Editing an antibody Fv against a protein adenylyltransferase

The target is a protein adenylyltransferase, or possibly one domain of it: MQTARVRTLEDVQKILRAHRKELSEKYGVKRIGVFGSYSRNEQRPDSDVDILVEFKQPVGLIEFIRLQKYLEELLGVRVDLVTKGALKRRIRERILKEVKYV

The starting antibody Fv is: VH: EVQLVESGGGLVQPGGSLRLSCAASGFDVKNNLMNWVRQAPGKGLEWVGQINIEDLGGTTHYAESVKGRFTISRDDSKNSLYLQMNSLKTEDTAVYYCARIAVGSRKQKAYWGQGTTVTVSS VL: DIVMTQTPLSLSVTPGQPASISCKSSQSFNDPVYLSLINWVLQKPGQSPQRLIYEVSYRASGVPDRFSGSGSGTDFTLKISRVEAEDVGVYYCMQLGDPFTFGQGTKLEIK

In silico complex, binder last:
């Protein structure tokens, strides 16, 4: 059985909002948002969803990857999960302006 | 363009100390998982240690073979990664690479420097 | 520590023929997180290592499609459908857990 696959920014936002409590309590998420092609409605069918995450307190590498896999399961597409500091300096300001938080 | 350039290798006696440097360009060291990997002459690759992304706590981790003797640090103002090696042993003789080994992000490429040679010999 | 064991340790292949390298881990990777940490690296003669495959089966940028990776549990495989002269070097499987560990390497030579 094929799981539902997100297609739009709105699809992604709805799912993230529906799981906000688990993201916060199980994964330590303080804030989470969508940027990149989905945030600009420029995504192609094979596009990854770019997600920016902030944590309440630092998490380890394994926990970070576990969150990424959880998000992929929820959204039915590949997820490129990044923290604010991992954004390239040249584009950081632009991405922070474009990000659509939930 | 991304570049990683190691330096500071050389000949040192057992029990001595040496500090390796890795100058990075094209990305910020503090925002990437950075690693030291070594290769003894005629042998395979061996992970030495890593320093985590600042947003993930900036913690350091080491292979058991070097724990307590080696220290990884970075200098954000110089965009550089360091490996301080103390109490060196002959088995530490190797080419040392600094590397950005991408984990979690599929858009980031892995990059390896050209390596710097450390020889520990009497 | 997770031990990664490669076979064969040396491989001599006629150009145009296929090659296959096996990597076996000391622990099962049924957890999707740990599966995402399985990589293959090539070190060409006189060069620093370069990544070929990440997340078990995904080719890194610029890697020809004659390279493919597969596997699950404890058993992982790198295949080269048609070996070319530029493919010579030492191939390592690796897992990027804490700690990172490498297989022993498989030296590929042209016959």
């Amino acid at each position: 059985m094929q799981t539902a696959r997100v297609r739009t920014l709105e699809d992604v936002q709805k799912i993230l909002r529906a799981h906000r409590k688990e993201l916060s309590e199980k994964y330590g998420v303080k804030r989470i948002g969508v940027f990149g092609s989905y945030s600009r409605n420029e995504q192609r069918p094979d596009s990854d969803v770019d997600i920016l995450v902030e944590f309440k307190q630092p998490v380890g590498l394994i926990e970070f990857i576990r969150l990424q896999k959880y998000l992929e399961e929820l959204l039915g597409v590949r997820v490129d999960l990044v923290t604010k500091g991992a954004l390239k300096r040249r584009i950081r300001e632009r991405i922070l302006k474009e990000v659509k938080y939930v | 363009e991304v570049q990683l350039v190691e330096s500071g290798g050389g000949l040192v006696q057992p029990g001595g100390s040496l500090r390796l440097s890795c100058a990075a360009s094209g990305f910020d060291v503090k925002n990437n998982l950075m690693n030291w990997v070594r290769q003894a002459p005629g042998k395979g690759l061996e992970w030495v240690g890593q320093i985590n992304i600042e947003d993930l706590g900036g913690t350091t981790h080491y292979a058991e073979s070097v724990k307590g003797r080696f220290t990884i640090s970075r200098d954000d103002s110089k965009n550089s990664l360091y490996l301080q090696m103390n109490s060196l042993k002959t088995e530490d003789t190797a080419v040392y690479y600094c590397a950005r080994i991408a984990v979690g992000s599929r858009k980031q490429k892995a990059y390896w420097g050209q390596g710097t040679t450390v020889t520990v010999s009497s | 520590d997770i031990v990664m064991t490669q076979t064969p340790l040396s491989l001599s292949v006629t150009p145009g023929q296929p090659a296959s390298i096996s990597c076996k881990s000391s622990q099962s990777f049924n957890d999707p997180v740990y599966l995402s940490l399985i990589n293959w690296v090539l070190q060409k003669p006189g060069q620093s290592p370069q990544r070929l495959i990440y997340e078990v089966s995904y080719r890194a940028s610029g890697v020809p499609d004659r390279f493919s990776g597969s596997g699950s549990g404890t058993d992982f495989t790198l295949k080269i459908s048609r070996v070319e002269a530029e493919d010579v070097g030492v191939y390592y499987c690796m897992q990027l857990g804490d700690p990172f560990t490498f297989g022993q390497g498989t030296k590929l030579e042209i016959k």

Numbering runs sequentially along each chain. Antibody residues are marked VH or VL, and unmarked residues belong to the target. All structures and binding effects here are computed, not observed.

The site centers on a helix whose Leu61, Ile62, Phe64 and Ile65 form a hydrophobic patch. Around it lie the charged Arg66, Lys69, Glu72 and Arg78, the strand residues Asp50 and Asp80, and a stretch from Thr83 to Arg92. The starting Fv serves as the best design so far until a mutant beats it.

The first mutant is VL S36G, at a CDR-L1 serine that grazes Ile65 and Lys69. The edit is predicted to be binding-neutral and is not kept. Glycine still brushes Lys69, and the serine side chain seems to contribute little.

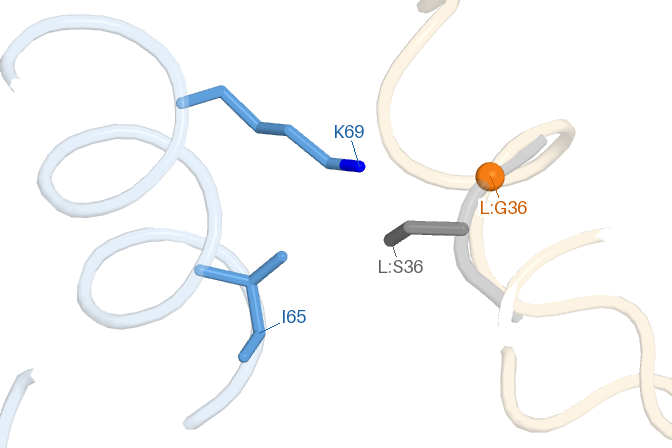
VL S36G beside Ile65 and Lys69, with the old side chain in gray, the new in orange and target residues in blue. Only one of the repeated predictions is pictured each time, with dashes for its possible hydrogen bonds; the description keeps to bonds found in a majority of the models.

VL P32K replaces a CDR-L1 proline lying just within reach of Lys69. Following this edit, the modeled complex is about equally stable, so proline stays. The lysine only skims Lys69, probably too lightly for their like charges to matter.

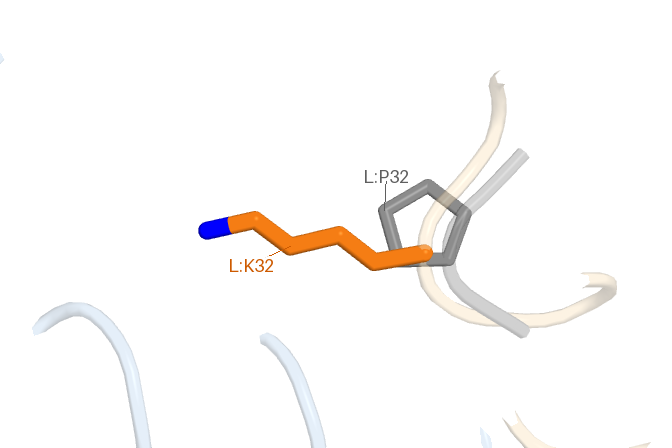
VL P32K, with no target residue near enough to draw.

In CDR-H2, VH Asp55 rests against Thr83 and hydrogen-bonds to it and to the Gly85 backbone. What is modeled here is VH D55W, and it appears to impair binding, so it is dropped. The tryptophan cannot be placed reliably, which leaves the cause uncertain. A bulky ring may simply not fit where a small hydrogen-bond acceptor sat.

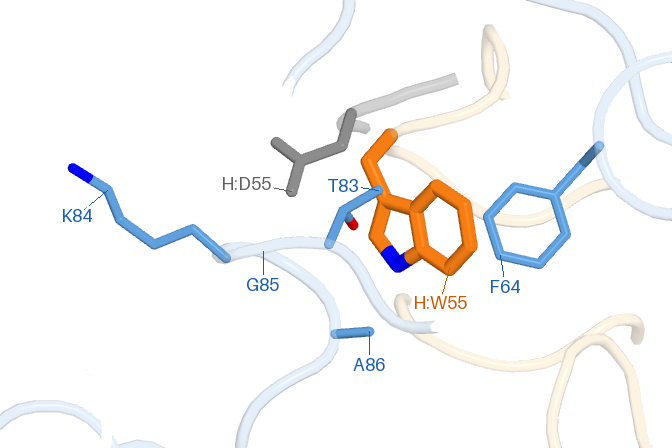
VH D55W with Phe64, Thr83, Lys84, Gly85 and Ala86.

VL Y58I removes a CDR-L2 tyrosine that lies against Arg78 and hydrogen-bonds to it. What this produces in the prediction is essentially unaltered binding, and the mutant is set aside. Isoleucine hardly reaches Arg78, suggesting that the tyrosine's contacts are dispensable.

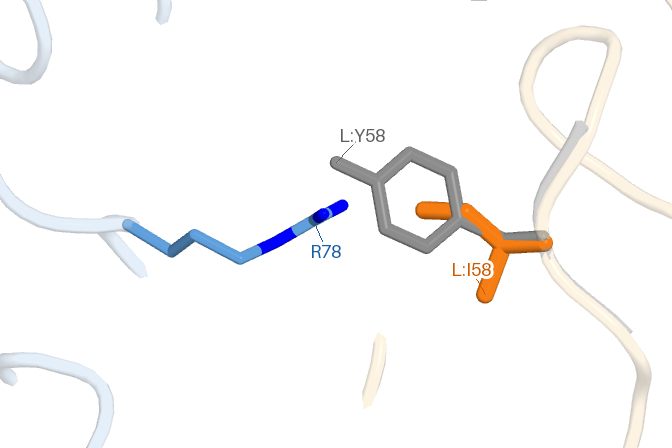
VL Y58I beside Arg78.

VH V103M lengthens a CDR-H3 residue that sits on Leu61 and Ile65. Per the model, it probably leaves recognition intact, and valine stays. Methionine covers Leu61 and Phe64, while VL Leu37 picks up Ile65 and VH Asp55 loses its hydrogen bond to Thr83. The patch seems to accept either hydrophobic side chain.

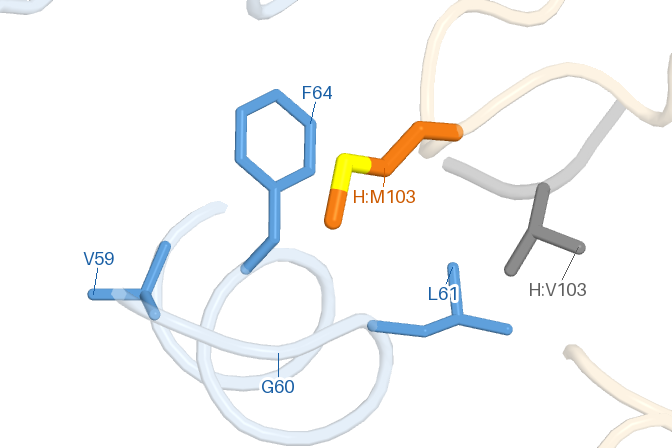
VH V103M with Val59, Gly60, Leu61 and Phe64, the old binder laid onto the new pose.

VL Y54W changes a framework tyrosine in marginal contact with Arg78. Its computed effect on binding, judged against the best design so far, is neutral, and it is not adopted. The larger ring finds no lasting contact with the target.

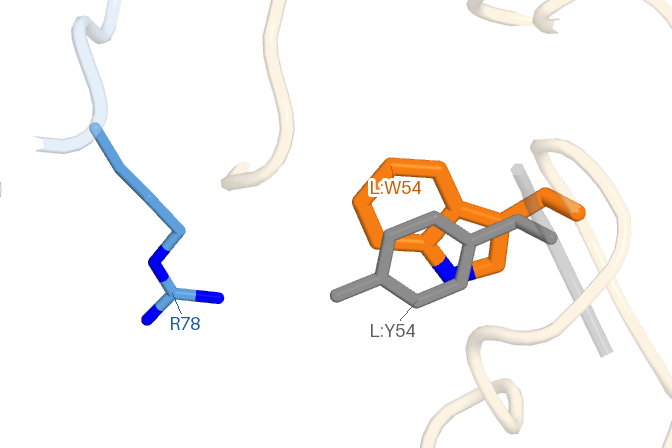
VL Y54W near Arg78.

The next mutant combines VH G104F with VL D31T/Y54W/Y58A. Beforehand, the VH Gly104 backbone hydrogen-bonds to Gln68, VL Asp31 forms a salt bridge with Arg66, and both tyrosines reach Arg78. The combination is predicted to be binding-neutral and is not kept. Those contacts mostly vanish, while the phenylalanine settles against Phe64. New hydrophobic packing may offset the polar losses, though the individual effects cannot be separated.

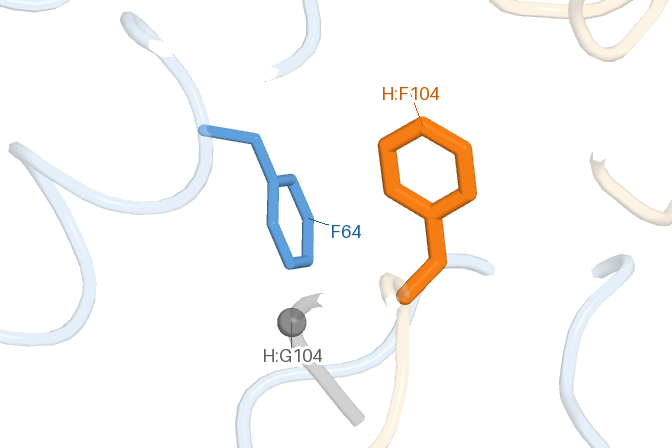
VH G104F with Phe64, the old binder laid onto the new pose.

VH D28E extends a CDR-H1 aspartate that pairs with Arg89 and Arg92. Following the edit, the complex is expected to be about as stable, so aspartate remains. Glutamate keeps both salt bridges and leans on Arg89, so either length of acid apparently serves.

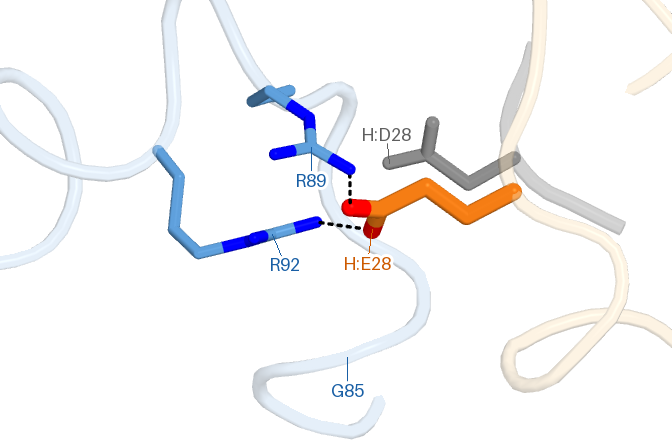
VH D28E with Gly85, Arg89 and Arg92.

VL Val33, in CDR-L1, nestles among Ile62, Ile65 and Arg66. The edit modeled is VL V33F, which appears to weaken binding and is discarded. Phenylalanine keeps only the Arg66 packing. VL Tyr34 also leaves Ile62, and VH Leu56 leaves Phe64. Despite some new contacts elsewhere, the ring is probably too large to let the antibody sit closely on the hydrophobic patch.

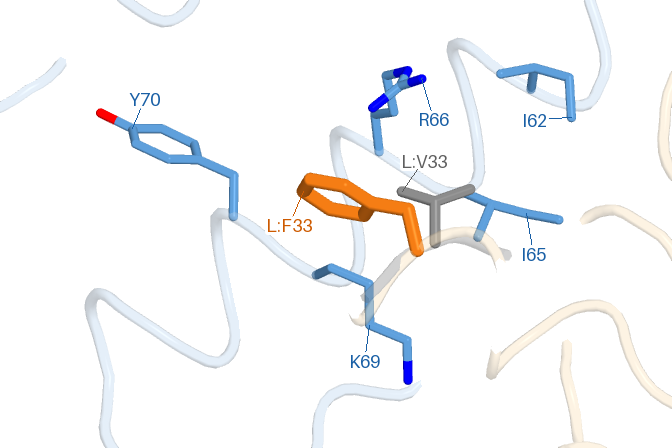
VL V33F with Ile62, Ile65, Arg66, Lys69 and Tyr70.

VL L35Y alters a CDR-L1 leucine with no consistent target contact. What it produces is much the same predicted binding, and leucine is retained. Tyrosine does not engage the target either, which likely explains the indifference.

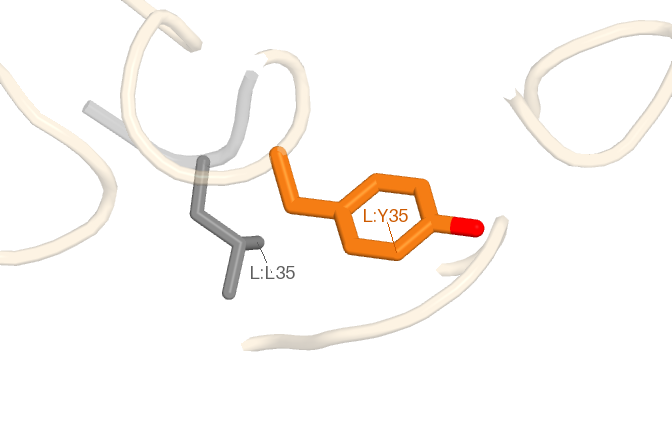
VL L35Y, with no target residue in drawing range.

VH S105I replaces a CDR-H3 serine that brushes Asp80. Per the model, recognition is probably unchanged, so serine stays. Isoleucine approaches Phe64, Leu81, Val82 and Ala86, but seemingly too loosely to gain from burying its hydrophobic surface.

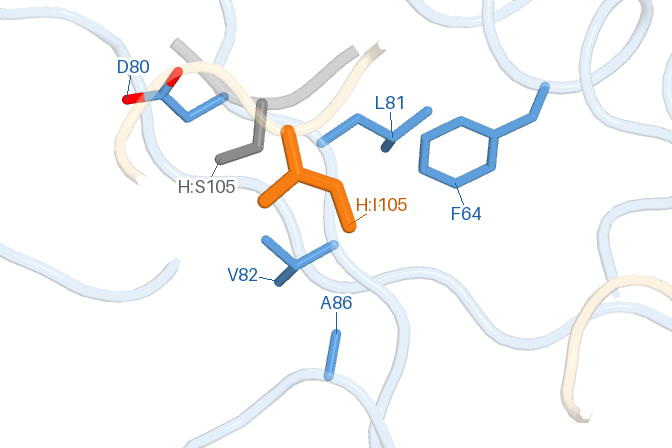
VH S105I among Phe64, Asp80, Leu81, Val82 and Ala86.

Another mutant joins VH N52Q/G104T/A110D to VL Y58I. Originally, VH Asn52 grazes Leu61, VH Gly104 bonds to Gln68 through its backbone, VH Ala110 has no regular target partner, and VL Tyr58 holds Arg78. The predicted effect on binding, judged against the best design so far, is an improvement, and all four edits are carried forward.

The contacts do not explain the gain. Glutamine and threonine only skim Leu61 and Gln68, respectively, and the other two new residues make no lasting contact. The salt bridges from VH Asp28 to Arg92 and from VH Lys107 to Asp50 even disappear. VL Y58I was neutral alone, and no single edit can take the credit.

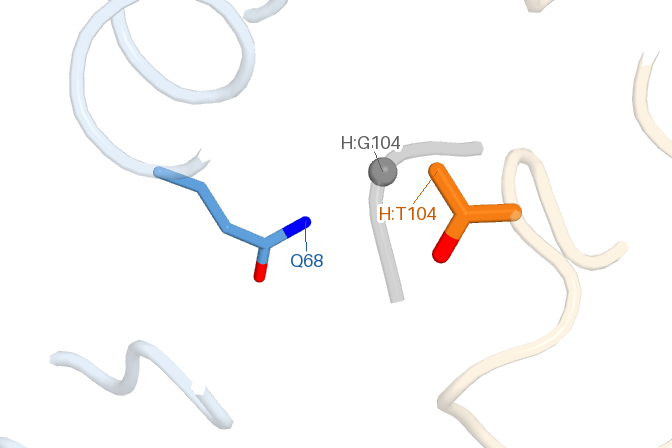
VH G104T with Gln68, the old binder laid onto the new pose.

On this new background comes VH N31D/G57A/T104R with VL Y34V. VH Asn31 lies against Gly85 and Ala86 and hydrogen-bonds to the Gly85 backbone. VH Gly57 grazes Pro58 and Val59, VH Thr104 grazes Gln68, and VL Tyr34 covers Ile62. The set is a predicted loss for binding and is rejected.

The aspartate gains a salt bridge to Arg92, the arginine packs against Ile65 and bonds to Gln68, and the alanine changes little. However, the asparagine's hydrogen bond and the tyrosine's packing are gone, as is the salt bridge from VH Arg106 to Glu72. These losses may outweigh the gains, but the blame cannot be pinned on one edit.

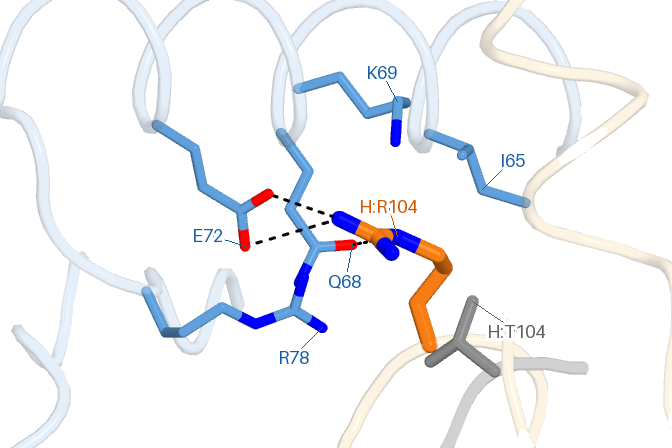
VH T104R with Ile65, Gln68, Lys69, Glu72 and Arg78.

VH I53Q changes a CDR-H2 isoleucine that has no steady hold on the target. Following this edit, the modeled complex is more stable, and the mutant becomes the best design so far. The new glutamine has no steady hold either, but neighboring VH Gln52 now packs against Leu61 and hydrogen-bonds to its backbone, while VH Thr104 meets Phe64. The benefit looks indirect, perhaps coming from how the loop settles.

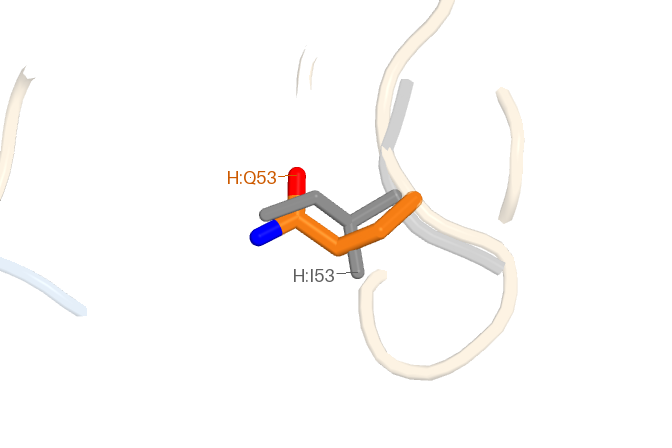
VH I53Q, with no target residue close enough to show.

VL Glu55, in CDR-L2, forms salt bridges with Lys69 and Arg78. What is modeled is the charge reversal VL E55K, and it appears to leave binding unaffected, so glutamate stays. Lysine loses both bridges and finds no replacement. Such pairs may be worth little when water competes for the charges.

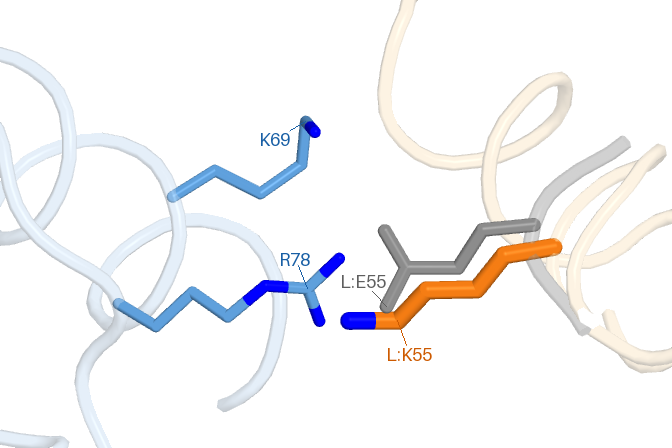
VL E55K with Lys69 and Arg78.

VL P99S replaces a CDR-L3 proline that makes no sustained target contact. What it produces is tighter predicted binding, and it is kept. Serine also stays off the target, while VH Arg106 gains a hydrogen bond to the Val79 backbone. Freeing the backbone from proline's constraint might let nearby loops adjust, but no direct contact explains the result.

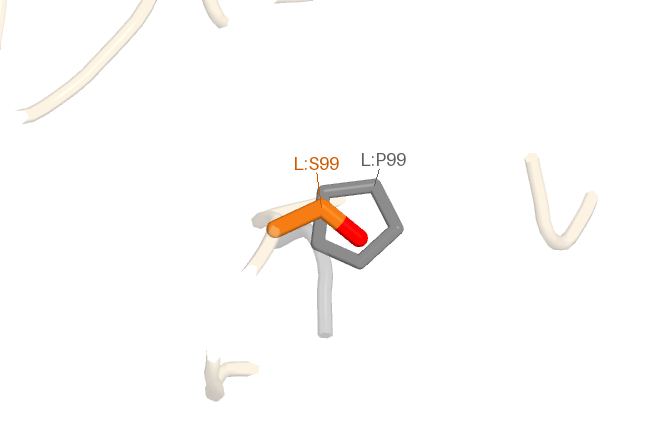
VL P99S, with no target residue near enough to appear.

The best design overall carries VH N52Q/I53Q/G104T/A110D and VL Y58I/P99S. It has a confidently modeled interface and is predicted to be a far better binder than the start: VH: EVQLVESGGGLVQPGGSLRLSCAASGFDVKNNLMNWVRQAPGKGLEWVGQIQQEDLGGTTHYAESVKGRFTISRDDSKNSLYLQMNSLKTEDTAVYYCARIAVTSRKQKDYWGQGTTVTVSS VL: DIVMTQTPLSLSVTPGQPASISCKSSQSFNDPVYLSLINWVLQKPGQSPQRLIYEVSIRASGVPDRFSGSGSGTDFTLKISRVEAEDVGVYYCMQLGDSFTFGQGTKLEIK

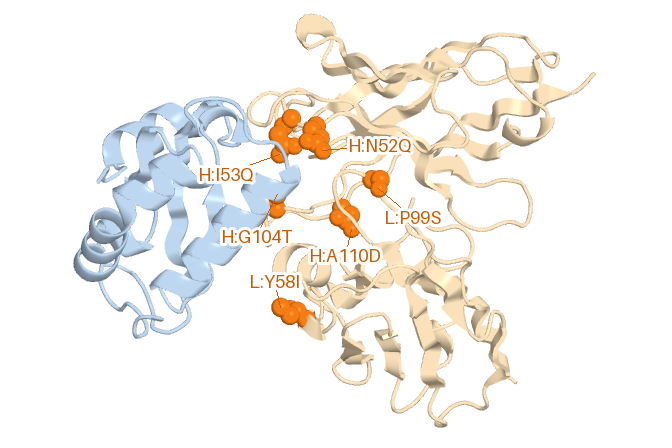
The whole final complex, with the target pale blue, the binder pale orange and side chains that differ from the start as orange spheres.

Against this target, the predictions favor close hydrophobic cover of the central helix. VH Leu56 and VH Val103 sit on Leu61, VH Leu56 and VH Thr104 on Phe64, VL Val33 and VL Leu37 on Ile65, and VL Tyr34 on Ile62. Polar side chains add hydrogen bonds to the target backbone, with VH Gln52 at Leu61, and VH Asn31 and VH Asp55 at Gly85.

Around this core, the favored design pairs VH Arg106 with Glu72, VH Lys107 with Asp50 and Asp80, and VL Asp31 with Arg66. The contacts that VL Glu55 and VL Tyr58 make around Arg78 seem optional. Positions without steady target contact matter too, with glutamine favored at VH 53 and serine at VL 99.

The predictions argue against tryptophan in place of the small acid at VH 55, and against phenylalanine in place of the compact valine at VL 33. They also suggest caution about trading established contacts for new ones, since an added salt bridge or a larger side chain does not reliably improve modeled binding.